Interviewer: A glycine, with no side chain at all, sits in a helix at this binding site, near an exposed strand. The target is a DUF1652 domain-containing protein from Pseudomonadaceae, and the binder is a nanobody.

The target sequence is MNPPSCHDVAELLHRSYPLFDFTCDRQEDGRYLISLQSRYTSTPRTNVIGIHGNELRTDRQVRDLGMELICGLM

The starting nanobody is EVQLVESGGGLVQPGGSLRLSCTTSTSIDNIFRTGWYRQAPGKQRELVASISRRGYIMYADSMKGRFTISRDNARNTVFLEMNNLTTEDTAVYYCNAKVLGEDGPIPHYWGQGTQVTVSS

Modelled complex:
Amino acid sequence: MNPPSCHDVAELLHRSYPLFDFTCDRQEDGRYLISLQSRYTSTPRTNVIGIHGNELRTDRQVRDLGMELICGLM
Amino acid sequence: EVQLVESGGGLVQPGGSLRLSCTTSTSIDNIFRTGWYRQAPGKQRELVASISRRGYIMYADSMKGRFTISRDNARNTVFLEMNNLTTEDTAVYYCNAKVLGEDGPIPHYWGQGTQVTVSS
């Protein structure tokens, strides 16, 4: 019903993947921007845009997205 | 196995534009993430931009606003539009595909690379 909270998304991602720092922002078009950076390497921060809120409704969806993003870096 | 063929590289003057193409041997719908990395002489290979099967675009912070990734699923092709090029963009640009396995490591496939040279 309500759009997913960026705070809740980022917090779940931090808990699920503690080796990474995540941010989450909702953009003007209603889509989400998530950025991530490894905490223990000097790799650059990476931005991911265009994420639908439909993909962030459940804890499982958020965790699945987090793994997808981490795999995309590697 | 996925085969990747890059094209569109070349010599361009500063401020110019190029469009790189990468054609995949299998449907982009079967590839988890397709994108572009680059490597300048003496530097490490770095992400430029990639696009997932679902259309989510990943890009390095430094590429913001100058480079645009897009795809044509019907032609199994991913594009990188590069604008306002500078000499710092001179590098070999590689297409990369990541295929999601069921339980194993994610296989990566690389093209042979296409040279982009920005020089006055």

With each chain numbered sequentially, how do the two meet?

Designer: Every structure and outcome here is a computer prediction, not a measurement. The nanobody's CDR2 pairs with the target strand at Asn47 and Ile49, while CDR1 and CDR3 reach the helix carrying that glycine, Gly72.

Interviewer: The first round is M58T, in CDR2. What does the methionine touch?

Designer: It lies against the target's Thr46, Val48, Leu69, Gly72 and Leu73. Threonine scores far below the start, and no reliable binding arrangement emerges. A short, polar side chain probably cannot fill this largely hydrophobic patch between strand and helix.

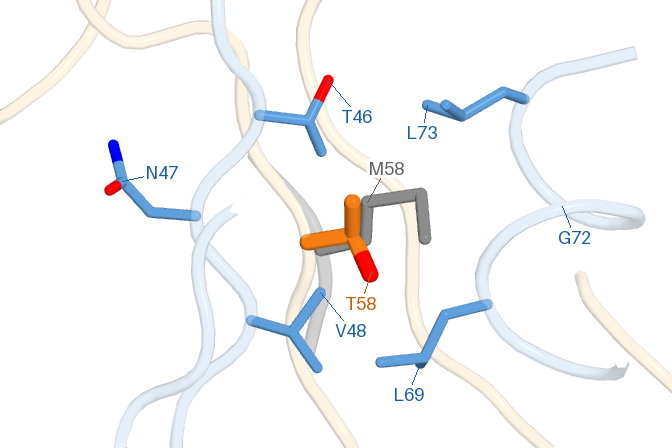
M58T near target Thr46, Val48, Leu69, Gly72 and Leu73, with the old side chain gray, the new one orange and the target's residues blue. Here and below, any dashes link polar atoms that lie close in one sampled model; only those that persist from model to model count as bonds in the text.

Interviewer: What about Y56D/Y59N/H108V?

Designer: In CDR2, Tyr56 rests on target Gly50, Ile51 and Leu65, and Tyr59 covers target Asn47 and Ile49, pairing backbones with Asn47. CDR3's His108 hydrogen-bonds to the target's Met74 backbone. The trio scores far below the start, with its placement uncertain. Losing two aromatic rings may be costly, but the effects cannot be separated.

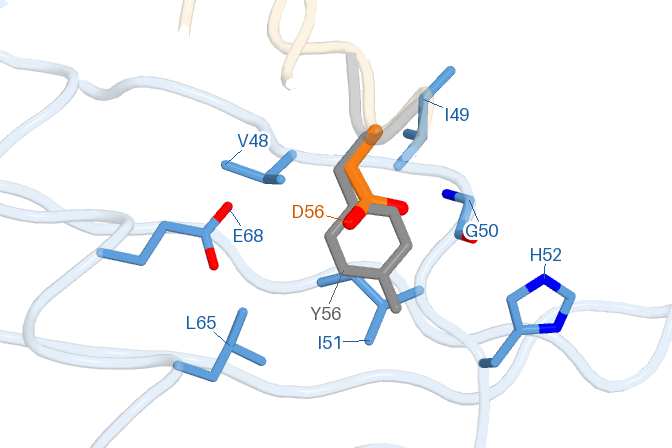
Y56D laid onto the earlier design's pose, near target Gly50, Ile51, Leu65 and Glu68.

Interviewer: And R33I, in CDR1?

Designer: Arg33 only grazes target Glu68 and Gly72. This substitution scores above the start and becomes the current lead. Isoleucine is just as peripheral, but the binder's Tyr56 trades target Gly50 for Val48 and Leu69 and hydrogen-bonds to Glu68. The benefit may be indirect, with a smaller neighbor letting the interface settle.

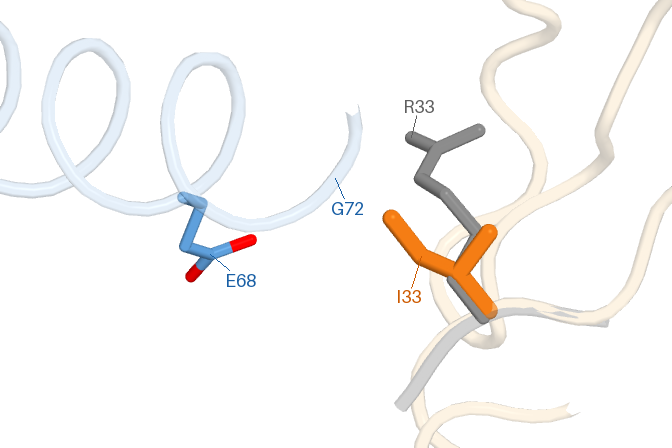
R33I beside target Glu68 and Gly72.

Interviewer: How does H108L fare on that design?

Designer: His108 now only brushes target Met74. Leucine scores below the current lead. It also brushes Met74, while the binder's Ile106 loses target Cys71, so histidine may help position CDR3.

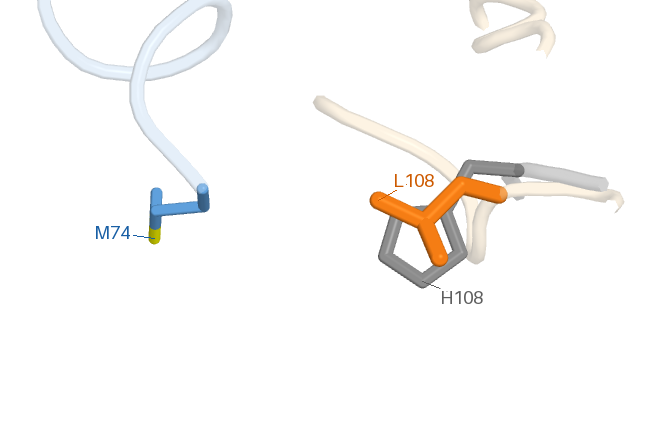
H108L beside target Met74.

Interviewer: The next round combines F32V/Y56N/H108V.

Designer: CDR1's Phe32 leans on target Glu68, and His108 skims target Met74. Tyr56 contacts the target's Val48, Ile51, Leu65 and Leu69 and bonds to Glu68. Together these score far below the current lead. Val32 keeps Glu68, and Asn56 bonds to target Glu55 but packs only against Ile51. Val108 has no lasting contact, and the binder's Lys98 and Ile106 leave the helix. The smaller side chains probably cover too little surface.

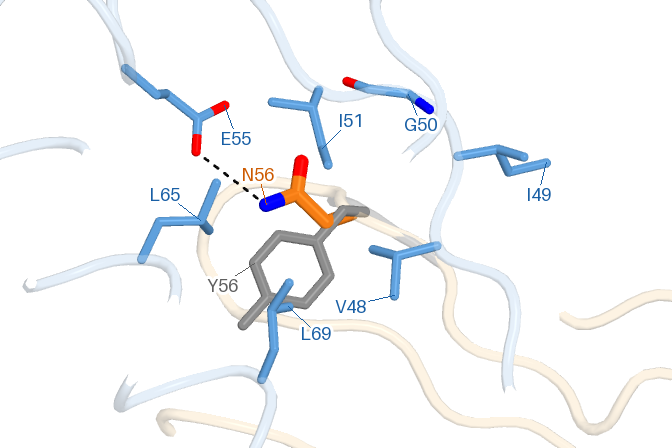
Y56N near target Val48, Ile51, Glu55, Leu65 and Leu69.

Interviewer: What happens with I33N/L100I/P105E?

Designer: Ile33 lightly touches target Glu68 and Gly72, while CDR3's Leu100 and Pro105 have no stable partner. The result is about level with the current lead, which stays. Asn33 grazes Gly72 and the other two remain uninvolved. The binder's Tyr56 lets go of target Val48 and Leu69 and moves its hydrogen bond to Glu55. These peripheral positions seem tolerant.

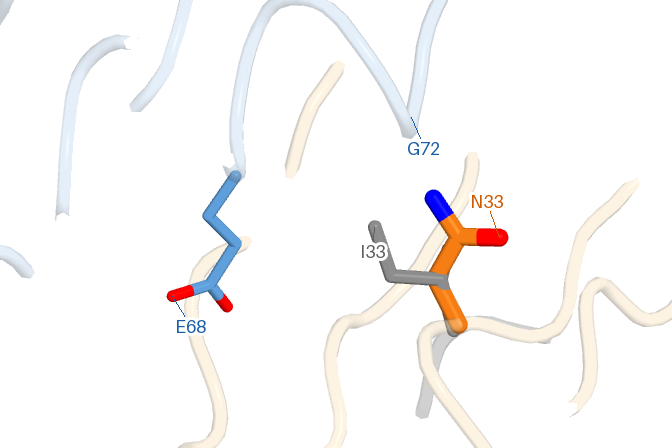
I33N beside target Glu68 and Gly72.

Interviewer: Does Y59H change anything?

Designer: Tyr59 pairs backbones with target Asn47 and lies over Asn47 and Ile49. With histidine, the design scores far below the current lead. Both Asn47 interactions survive and the Ile49 contact goes, though that alone hardly explains so large a drop.

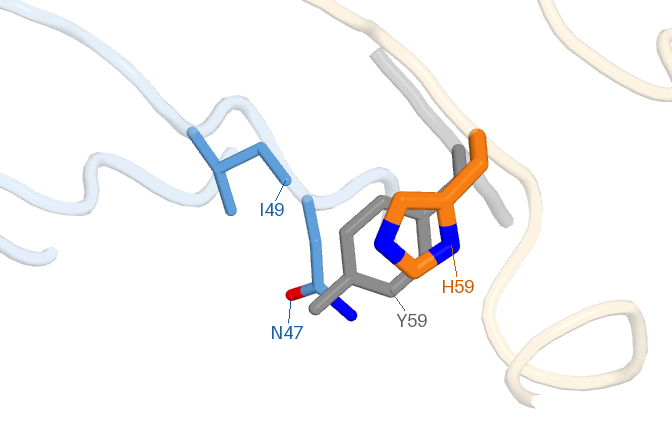
Y59H beside target Asn47 and Ile49.

Interviewer: What about K98L, in CDR3?

Designer: Lys98 sits against target Gly72. The variant scores below the current lead, and the leucine touches target Cys71 instead. Lysine's length and positive charge may better suit the end of a helix, where backbone carbonyls are exposed.

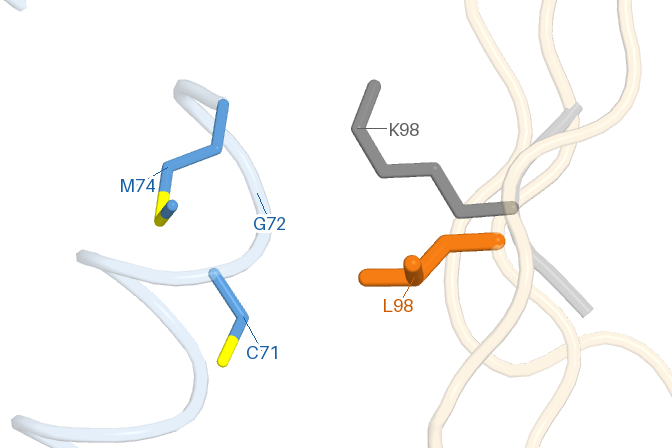
K98L near target Cys71, Gly72 and Met74.

Interviewer: And Y56D on its own?

Designer: Tyr56 nestles among target Val48, Ile51, Leu65 and Leu69, with its hydrogen bond to Glu68. Aspartate scores far below the current lead and yields no trustworthy complex. It probably fails twice over, removing the ring from a hydrophobic surface and bringing negative charge near the target's Glu55 and Glu68.

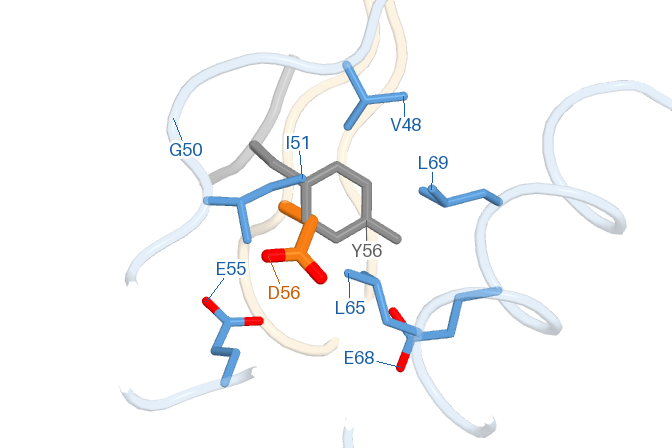
Y56D near target Val48, Ile51, Glu55, Leu65, Glu68 and Leu69.

Interviewer: Take I33Y/I57F/M58E.

Designer: Ile33 is at the fringe, by target Glu68 and Gly72. Ile57 packs against target Ile49 and pairs with its backbone, and Met58 occupies the patch around target Val48 and Leu69. This round scores far below the current lead, without a dependable placement. Burying glutamate in that patch is a plausible cause, although it isn't tested alone.

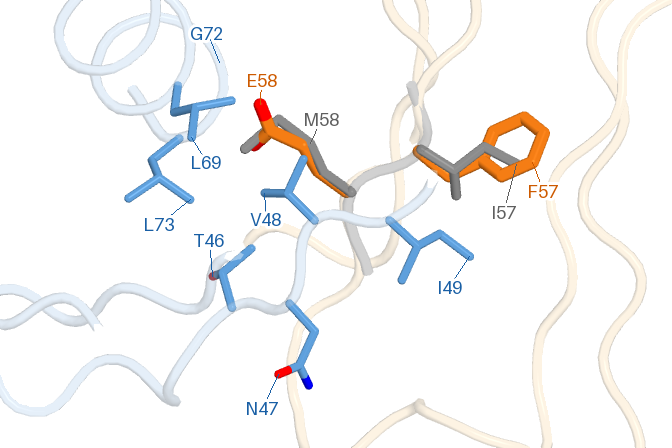
M58E and I57F near target Val48, Ile49, Leu69, Gly72 and Leu73.

Interviewer: Where does F32L/Y56Q/I57P land?

Designer: Phe32 meets target Glu68, Tyr56 covers the surface around target Ile51 and Leu65, and Ile57 pairs with target Ile49. Replacing all three scores far below the current lead, and the model cannot place the nanobody with confidence. Proline lacks the backbone NH used in strand pairing, and two rings disappear too, so the blame may be shared.

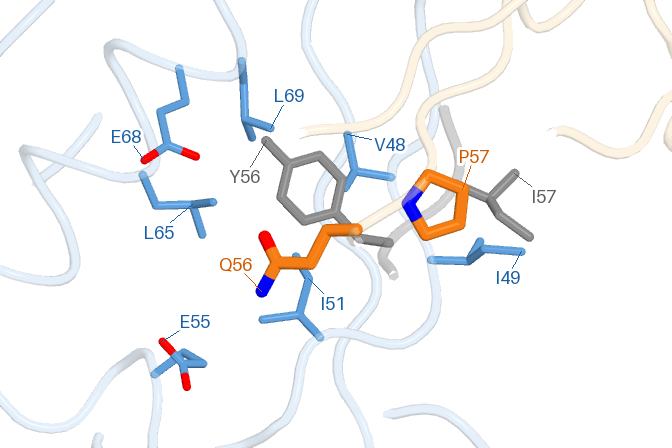
Y56Q and I57P near target Ile49, Ile51, Leu65 and Glu68.

Interviewer: How about Y59T?

Designer: Tyr59 still has its backbone bond to target Asn47 and its packing on Asn47 and Ile49. Threonine scores below the current lead, keeping only the backbone bond. The binder's Ile33 gains target Cys71 and Gly72, and its Tyr37 gains Met74, but its Tyr56 loses Val48, Glu68 and Leu69. That shift may be a poor trade.

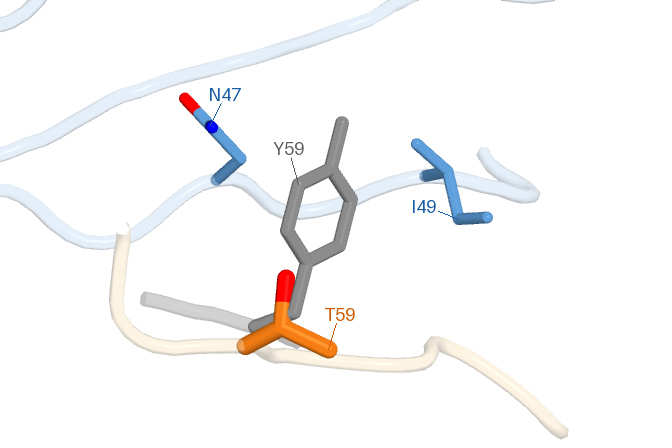
Y59T beside target Asn47 and Ile49.

Interviewer: What does M58F do?

Designer: Met58 spans target Thr46, Val48, Leu69, Gly72 and Leu73. Phenylalanine scores above the current lead and is carried forward with R33I. It keeps all those partners except Leu73. The binder's Phe32 gains target Gly72, while its Tyr56 releases Leu69 and switches its hydrogen bond from Glu68 to Glu55. A rigid, flat ring probably fits well in the space that glycine leaves open.

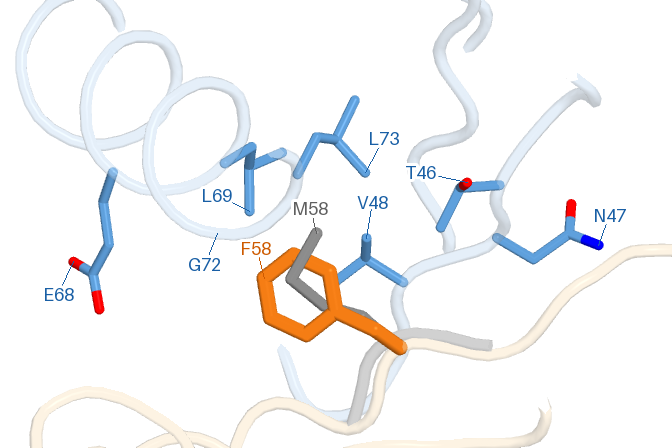
M58F near target Thr46, Val48, Leu69, Gly72 and Leu73.

Interviewer: And T34V, in CDR1?

Designer: Thr34 has no persistent contact with the target. The substitution roughly ties with the current lead and is not kept. Valine, similar in shape, makes no steady contact either.

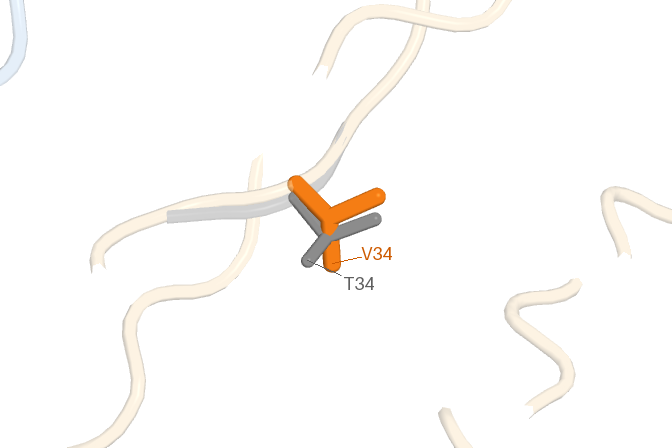
T34V, with no target residue close enough to be drawn.

Interviewer: The next round is Y59S/P105R/P107V.

Designer: Tyr59 lies along target Asn47 and Ile49, and neither CDR3 proline steadily touches the target. The combination scores above the current lead, so all three are carried forward. Ser59 retains just the Asn47 backbone bond, and Arg105 and Val107 find no regular partners. The binder's Lys98 gains a hydrogen bond to the target's Gly72 backbone, while its Tyr56 loses Val48. Removing the prolines might let CDR3 adjust, but no substitution can be credited alone, and the contacts don't explain why serine is accommodated here when threonine and histidine fare poorly.

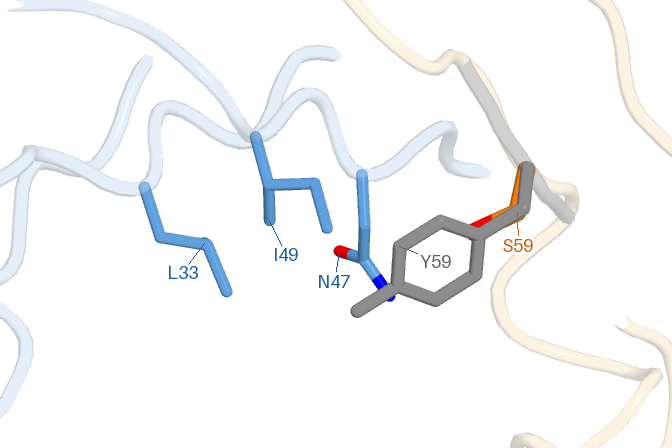
Y59S near target Leu33, Asn47 and Ile49.

Interviewer: What follows from F58H?

Designer: Phe58 covers target Thr46, Val48, Leu69 and Gly72. Histidine scores far below the current lead. It holds only Val48, the binder's Tyr56 loses packing with target Glu55 and Glu68, and its Lys98 loses the Gly72 bond. A ring apparently isn't enough: this patch seems to need a large, nonpolar side chain.

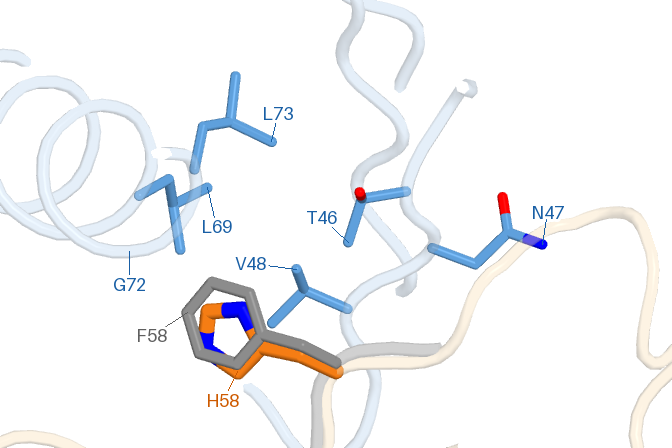
F58H near target Thr46, Val48, Leu69 and Gly72.

Interviewer: And S59G?

Designer: Ser59 pairs backbones with target Asn47. Glycine scores below the current lead, though the bond remains. The contacts offer no explanation, but glycine's flexibility may loosen the strand.

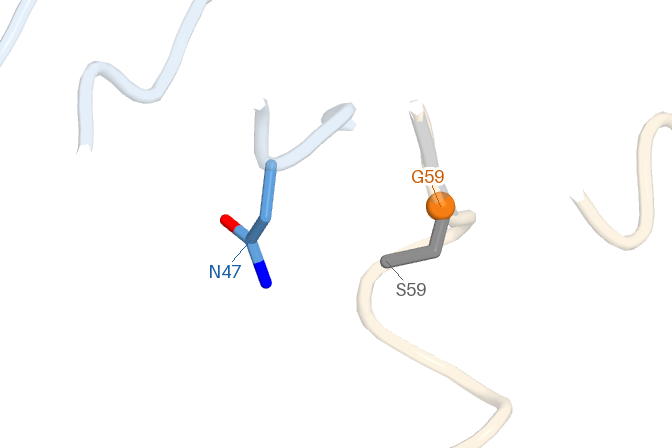
S59G beside target Asn47.

Interviewer: Which design is best overall?

Designer: The one carrying R33I/M58F/Y59S/P105R/P107V. It scores far above the start, with a confidently predicted interface.

Its sequence is EVQLVESGGGLVQPGGSLRLSCTTSTSIDNIFITGWYRQAPGKQRELVASISRRGYIFSADSMKGRFTISRDNARNTVFLEMNNLTTEDTAVYYCNAKVLGEDGRIVHYWGQGTQVTVSS

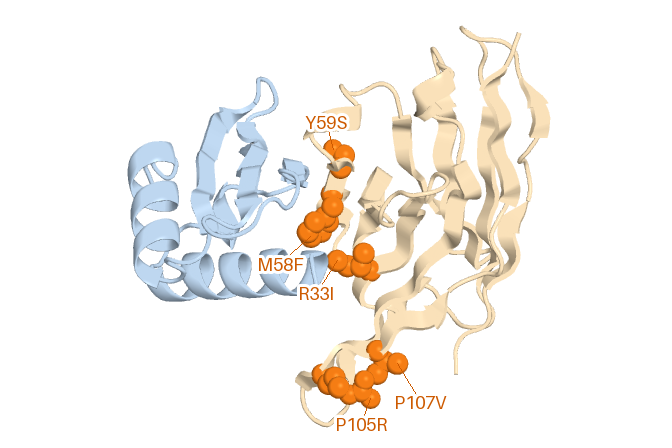
The whole final complex, with the target pale blue, the binder pale orange and side chains that differ from the start as orange spheres.

Interviewer: So what does this target want from a binder?

Designer: The predictions favor an interface built around CDR2. Binder position 58 needs a large hydrophobic side chain, with phenylalanine the best tried, over target Val48, Leu69 and Gly72. Position 56 favors tyrosine, which covers target Ile51 and Leu65 while bonding to a glutamate. Positions 57 and 59 pair backbones with target Ile49 and Asn47, and the best design has isoleucine and serine there. Around them, the binder's Arg54 forms a salt bridge with target Glu68, Phe32 and Ile33 rest on the helix, and Lys98 and His108 bond to the target backbone at Gly72 and Met74.

The predictions argue against short or polar residues at 58, aspartate at 56, histidine, threonine or glycine at 59, and leucine at 98 or 108. Glutamate at 58 and proline at 57 also look risky, though each appears only alongside other substitutions.